Interviewer: What surface does the binder cover on this target, an NAD(P)H-dependent oxidoreductase from Bacillota?

The target sequence is: MTTSNETTKLVVCFSLTGNTRLVAKTMAKEINADYAEIVPLKQYPLRGAYLYIKGGKEAVFKSEPALEEGTVRYEDYDLIIVGTPVWAGTMAPPLRTFLKSPALRGKKLFLFCTHGSGPGSCLRDMREIAQGEVVGDCDFHMGRKAAAESIGQAKILGNKLRER

The starting binder, a 92-residue miniprotein, is: DREEKLKREFELFKQGKLRVEDIRQLDFEEQFELVMLAVEYLEDNGLEPLSEEELEEFIRKVAKDKNDHEKRAEHMMKFIEMLQEMLRAARQ

The two are predicted to dock like this:
């Protein structure tokens, strides 16, 4: 066990199209954190109108899909950075399942989301259900023209989180 | 019973005969299931339903009015009617 002066950090996200993954991996590299992805047991369909409708339905109904059991032991981390794409103005359903996990109790959480057209109530909704102590949040605009600036912002944020 | 009701509504959709009164008889989850069947049917027939912006707008309106059965049914029917129009155009 390291001393209490060293904070062990994890970045975890759900990402379907890769935007959230890119931001998450950027931050993980900057703060020298471990990285993991949340994987739902039931895969989402291929892209297209069906994906929008199914994802939208699940987001609206606040679905909590079962997740694959990963190898990450969340009890090993002092700070967990949690990311989601915005679906129907809120978090993607796999994040809802994750944030309600009792494994997060006693953990400090930093929340982020990625979006093309705005964060909606995503970060507020995440705070309302999270089992850990939310110490901050941020949103990233990953529209075509904004992605590079958002990656730069992710590096700056990662550096600030390292000092915590 | 729910499956039979949804199957009947879906057959009406394929015939271009689905009306808002039919949607009102479905609960919120059933309405979504019908929309998913309709979209899948168009895609299986080689039709691209709507743009990403149109899909996002539909979901946003439904989510905004999720607790208002009448407004929600109207949003669902407007979306379904767009799909029925696309089917009609493709059959000409």

Designer: It covers a helical stretch carrying the target's A49, Y50, Y52, I53, K57, V60 and F61, plus a loop around A88, mainly using its own helices 3 and 4. All structures here, and all verdicts on binding, are computed rather than measured.

Interviewer: Each trial mutates the best binder so far, the reference. Is V39L favourable or unfavourable for binding?

Designer: Unfavourable, the prediction says. V39, on helix 3, rests against target A49 and Y50. The variant has no reliable placement, so I can only infer that leucine is too long for that space.

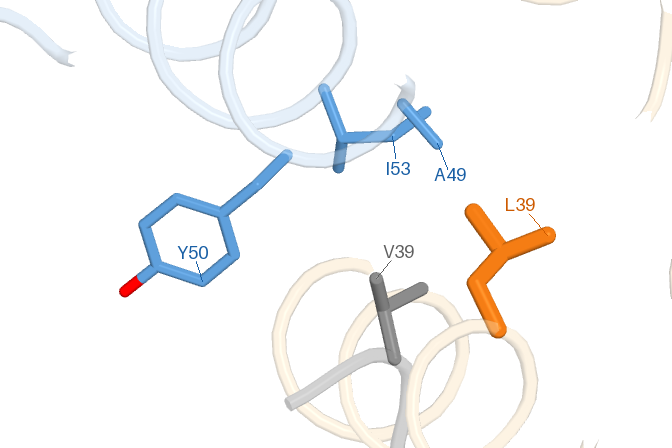
V39L beside target A49, Y50 and I53, with the old side chain gray, the new one orange and target residues blue. In every panel, a dashed line is a polar contact in that particular model; the text follows the consensus of the predictions, so the two can differ.

Interviewer: If we swap in E43L/P49F/E56R, does the binder hold on any differently?

Designer: Yes, it is predicted to lose hold. E43 hydrogen-bonds to the backbone of target A49, which leucine's side chain cannot do. The binder's loop residue P49 also touches that alanine, and E56 lies against target Y52. The new arrangement is uncertain, and any of these mutations could be responsible.

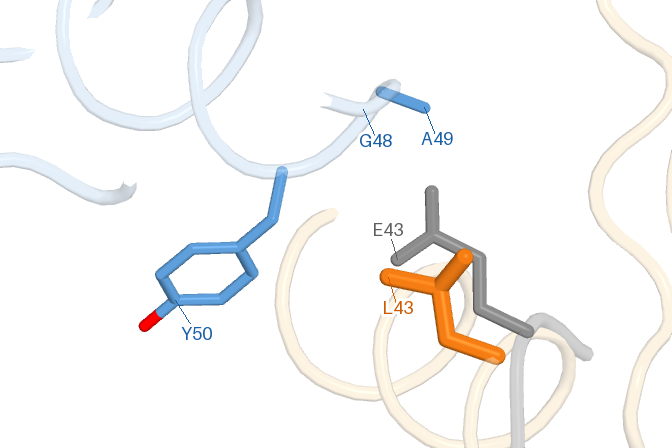
E43L near target G48, A49 and Y50.

Interviewer: Could E29D/F32V/E52D cost the binder some grip?

Designer: Yes, the modelled grip loosens greatly. In the reference, E29 forms a salt bridge with target K57, F32 covers target I53, K57 and F61, and E52 hydrogen-bonds to target Y52. Every replacement is shorter and may fall out of reach, though no dependable pose confirms that.

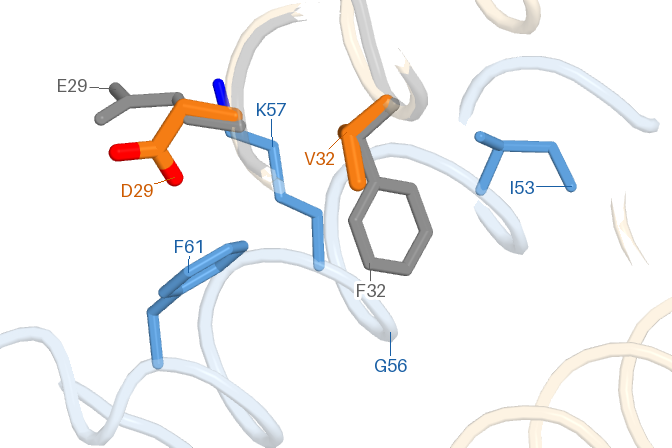
F32V and E29D overlaid on the reference pose, with target I53, G56, K57 and F61.

Interviewer: In what direction, if any, would E43W move binding?

Designer: Downward, by prediction, with the docking left uncertain. This isolates position 43: tryptophan replaces the small, flexible acid that bonds to the backbone of target A49. Losing that bond, adding bulk, or both could explain it.

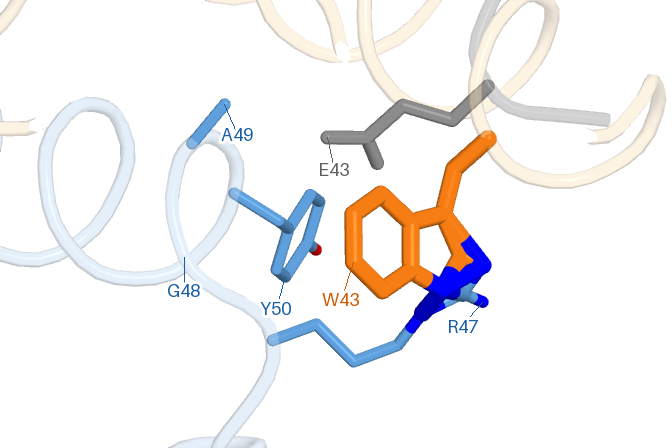
E43W beside target R47, G48, A49 and Y50.

Interviewer: Is E33K/V35F/F58L favourable or unfavourable?

Designer: Strongly unfavourable in the prediction, which finds no convincing pose. E33K puts a positive charge where an acid paired with target K57. V35 and F58 both touch target I53, so enlarging one and shrinking the other may spoil the fit around it.

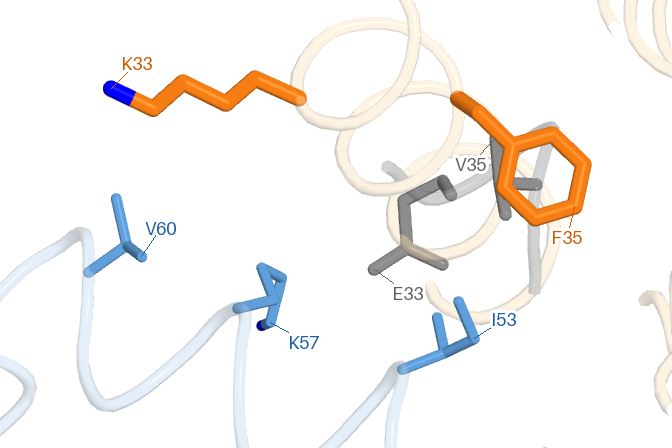
V35F and E33K with target I53, K57 and V60.

Interviewer: With M36E/E56R/F58T, does the hold change?

Designer: Yes, the predicted hold is far weaker. M36 lies among target Y50, I53, K54 and K57, and glutamate may be hard to bury there despite the lysines. The binder also gives up F58's ring against target I53 and reverses the charge beside target Y52. The pose is too uncertain to separate these effects.

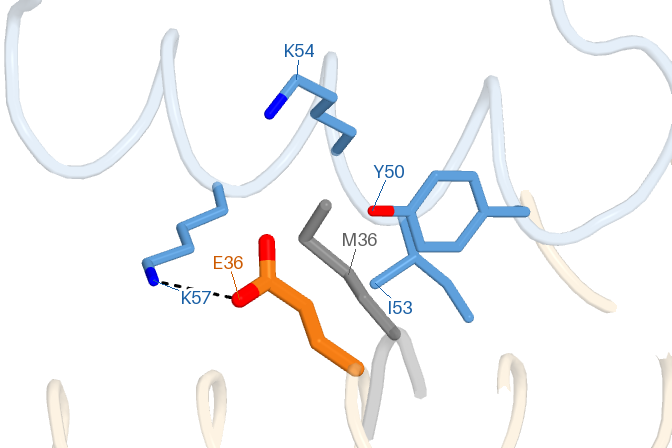
M36E among target Y50, I53, K54 and K57.

Interviewer: Could E29N/P49G/E52F weaken the grip?

Designer: No, the computed grip stays about the same, and the reference is kept. N29 trades the salt bridge to target K57 for a hydrogen bond, G49 loses contact with target A49, and F52 leans on target Y52 without hydrogen bonding. Either those original contacts are dispensable or the changes offset each other.

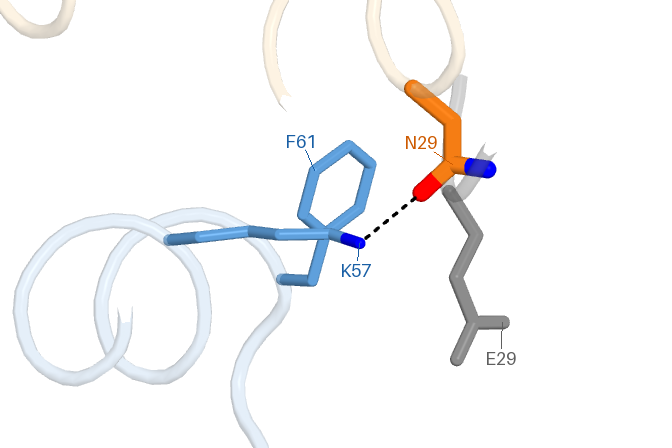
E29N near target K57 and F61.

Interviewer: Which way, if at all, would F28L move binding?

Designer: Upward in the prediction, so it becomes the reference. F28, on helix 3, touches target V60 and F61, while leucine keeps only F61. The binder's F32 picks up target V60 and leaves I53, and its E29 shifts from target K57 to F61, giving up the salt bridge. Perhaps the smaller hydrophobic side chain lets this end of the helix settle better.

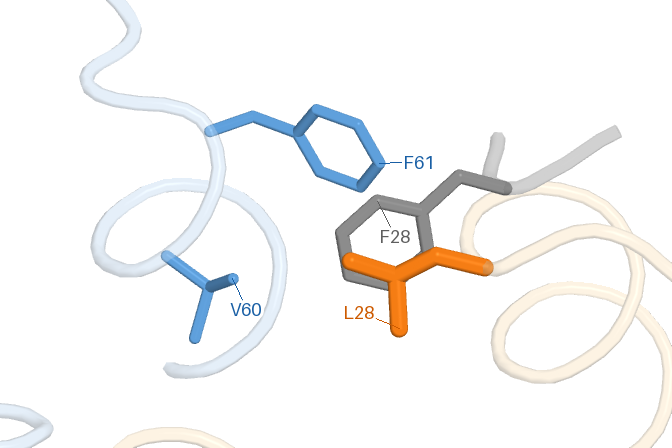
F28L against target V60 and F61.

Interviewer: Is E56F/F58W/A63V favourable or unfavourable?

Designer: The prediction is heavily unfavourable. These helix 4 positions touch target Y52, I53 and A88 respectively, and each gains bulk. Crowding is plausible, but there is no trustworthy pose to show it.

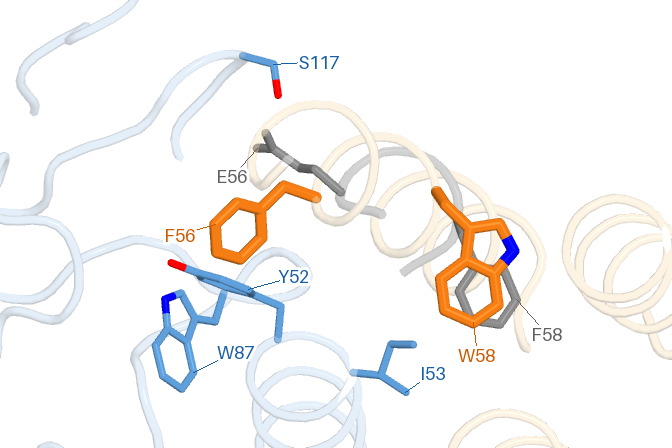
E56F and F58W with target Y52, I53, W87 and S117.

Interviewer: Does swapping in L50M alter the hold?

Designer: Not really; it is predicted to be much as before, and the reference stands. Neither side chain at this loop position makes lasting contact with the target. The salt bridge from binder E29 to target K57 returns, with no evident benefit.

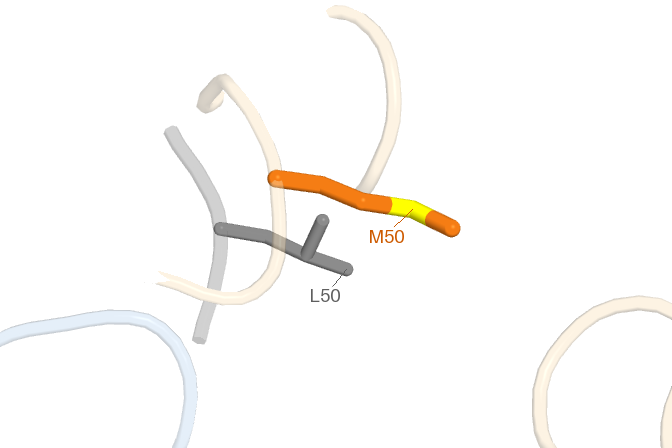
L50M, with no target residue close enough to draw.

Interviewer: Could E29A/I59L/R60A cost some grip?

Designer: No, the predicted grip tightens, and all of these carry forward. L59 keeps isoleucine's contacts with target I53, G56 and A88 and adds Y52. A29 only grazes target F61, while A60 brushes target A88 and G89, where arginine had no stable contact. Binder E56 now hydrogen-bonds to the backbone of those loop residues, and E43 nestles against target A49, although E33 loses its salt bridge to target K57. Removing the arginine may let the loop come closer, but no mutation can be credited alone.

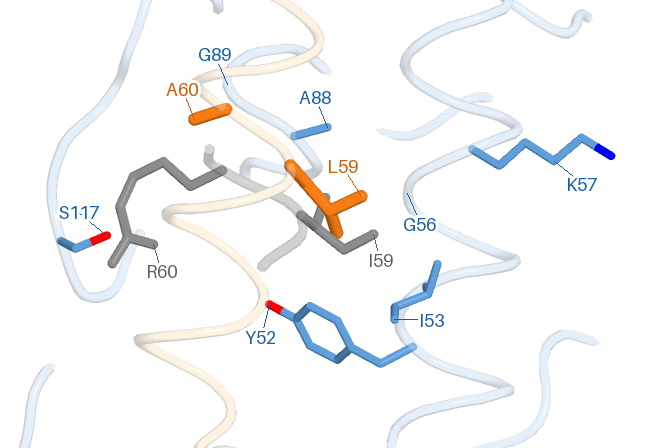
I59L and R60A with target Y52, I53, G56, K57, A88, G89 and S117.

Interviewer: Where would E57R/A63N/M82R move binding, if anywhere?

Designer: Sharply upward, as modelled, making this the new reference. A63 simply touches target A88; asparagine also reaches target V60 and hydrogen-bonds to the A88 backbone. R57 makes glancing contact with target S117, and position 82 stays off the interface. A short amide meeting exposed backbone is an appealing explanation, but the arginines may contribute too.

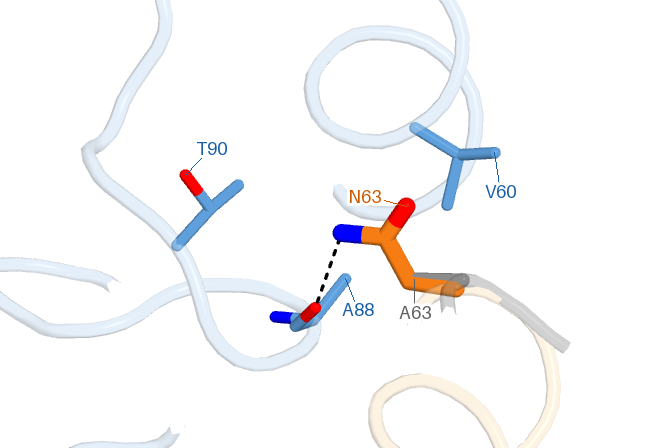
A63N beside target V60, A88 and T90.

Interviewer: Is F32W/N63Y/F79V favourable or unfavourable?

Designer: Very unfavourable, according to the prediction. Y63 hydrogen-bonds to target T90 and D125 but abandons A88. Target I53, which binder F32 touches again in the reference, loses contact with binder positions 32, 35, 59 and 79. Binder K66 also loses its bond to the backbone of target V60. New hydrogen bonds, including ones from binder E43 and E56, apparently cannot repay those losses.

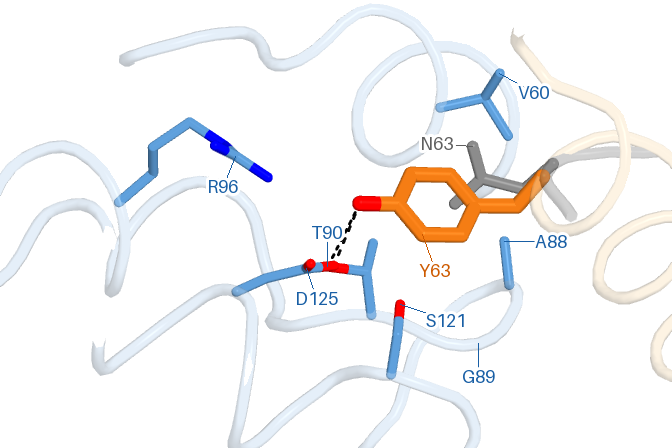
N63Y with target V60, A88, G89, T90, R96, S121 and D125.

Interviewer: If we swap in L28I/E52D/L55F, does the binder hold on differently?

Designer: Yes, it is expected to lose much of its hold. Locally little changes: I28 still meets target F61, F55 still meets target A49, Y52 and I53, and D52 adds a hydrogen bond to target Y52. However, binder F32 and V39 both lose target I53, and V39 loses Y50 too. The larger ring at 55 might be propping helix 3 away.

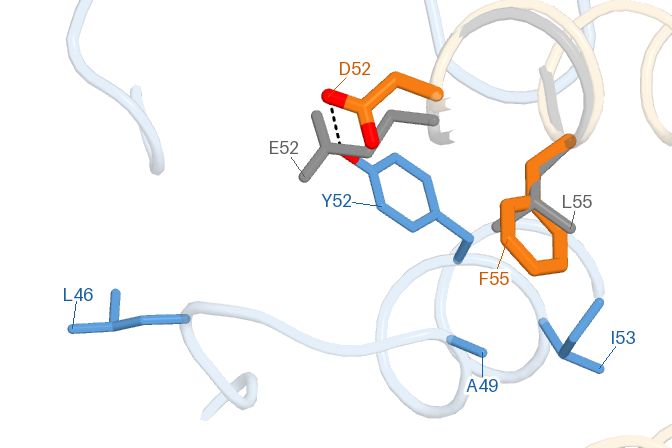
L55F and E52D with target L46, A49, Y52 and I53.

Interviewer: Could F32E/E52M/E56W loosen the grip?

Designer: Yes, severely in the prediction, with no credible docking left. F32E puts a charge on the largely hydrophobic patch of target I53, V60 and F61. E56W removes the acid that bonds to the backbone of target A88 and G89, and E52M changes a neighbour of target Y52. I suspect the first two, though neither is isolated.

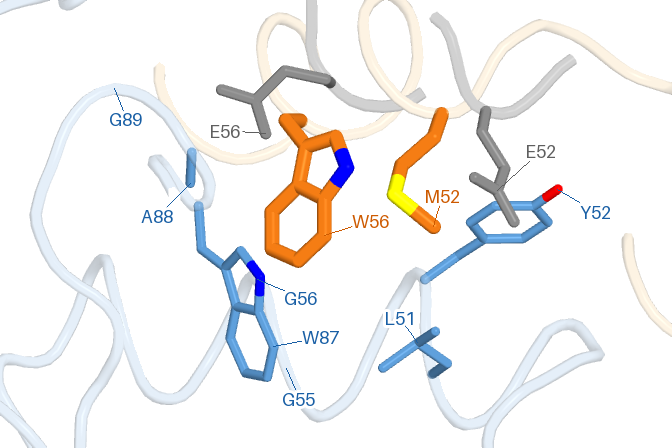
E56W and E52M with target L51, Y52, G55, G56, W87, A88 and G89.

Interviewer: In what direction, if any, does A38L move binding?

Designer: Predicted binding stays about level, so the reference is unchanged. Position 38 is on helix 3, but neither alanine nor leucine engages the target there.

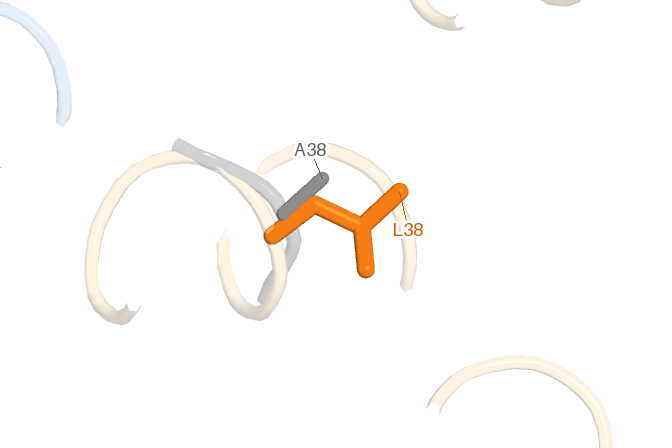
A38L, with no target residue near enough to show.

Interviewer: Is V39P/E52D/L55V favourable or unfavourable?

Designer: It is predicted to be markedly unfavourable. Of V39's contacts with target A49, Y50 and I53, proline keeps only Y50, and it may distort helix 3. V55 retains target I53 but loses A49 and Y52, while D52 scarcely reaches that tyrosine. Together they thin the packing at this end of the site.

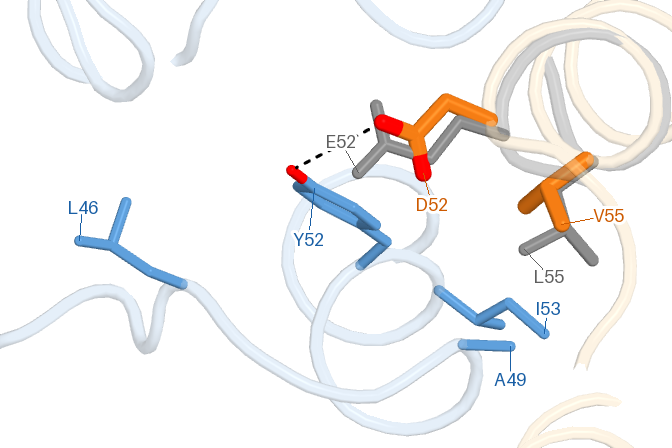
L55V and E52D beside target L46, A49, Y52 and I53.

Interviewer: Which design comes out best overall?

Designer: The one carrying F28L/E29A/E57R/I59L/R60A/A63N/M82R. It has a confidently modelled interface and is predicted to bind far better than the start.

Its sequence is: DREEKLKREFELFKQGKLRVEDIRQLDLAEQFELVMLAVEYLEDNGLEPLSEEELERFLAKVNKDKNDHEKRAEHMMKFIERLQEMLRAARQ

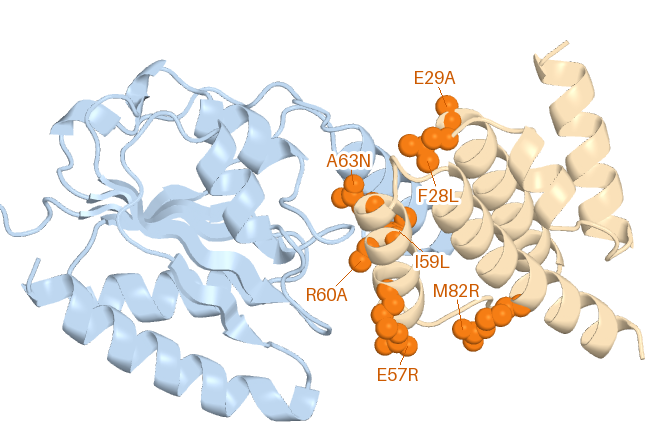
The final complex, with the target pale blue, the binder pale orange and side chains that differ from the start as orange spheres.

Interviewer: So what does this target want from a binder?

Designer: The predictions favour a close hydrophobic fit around target I53, supplied by binder F32, V35, M36, V39, L55, L59 and F79. Target F61 suits leucine at binder position 28, and valine does better than leucine at 39. They also favour polar side chains that reach the target's backbone: binder E43 to A49, E56 to A88 and G89, N63 to A88, and K66 to V60. Salt bridges to target K57 appear dispensable.

They disfavour extra bulk at binder positions 39 and 43. With less certainty, since the mutations come in groups, they also argue against large rings at 55, 56 and 63, acids at 32 or 36, proline in helix 3, and shortening the side chains around target Y52 and I53.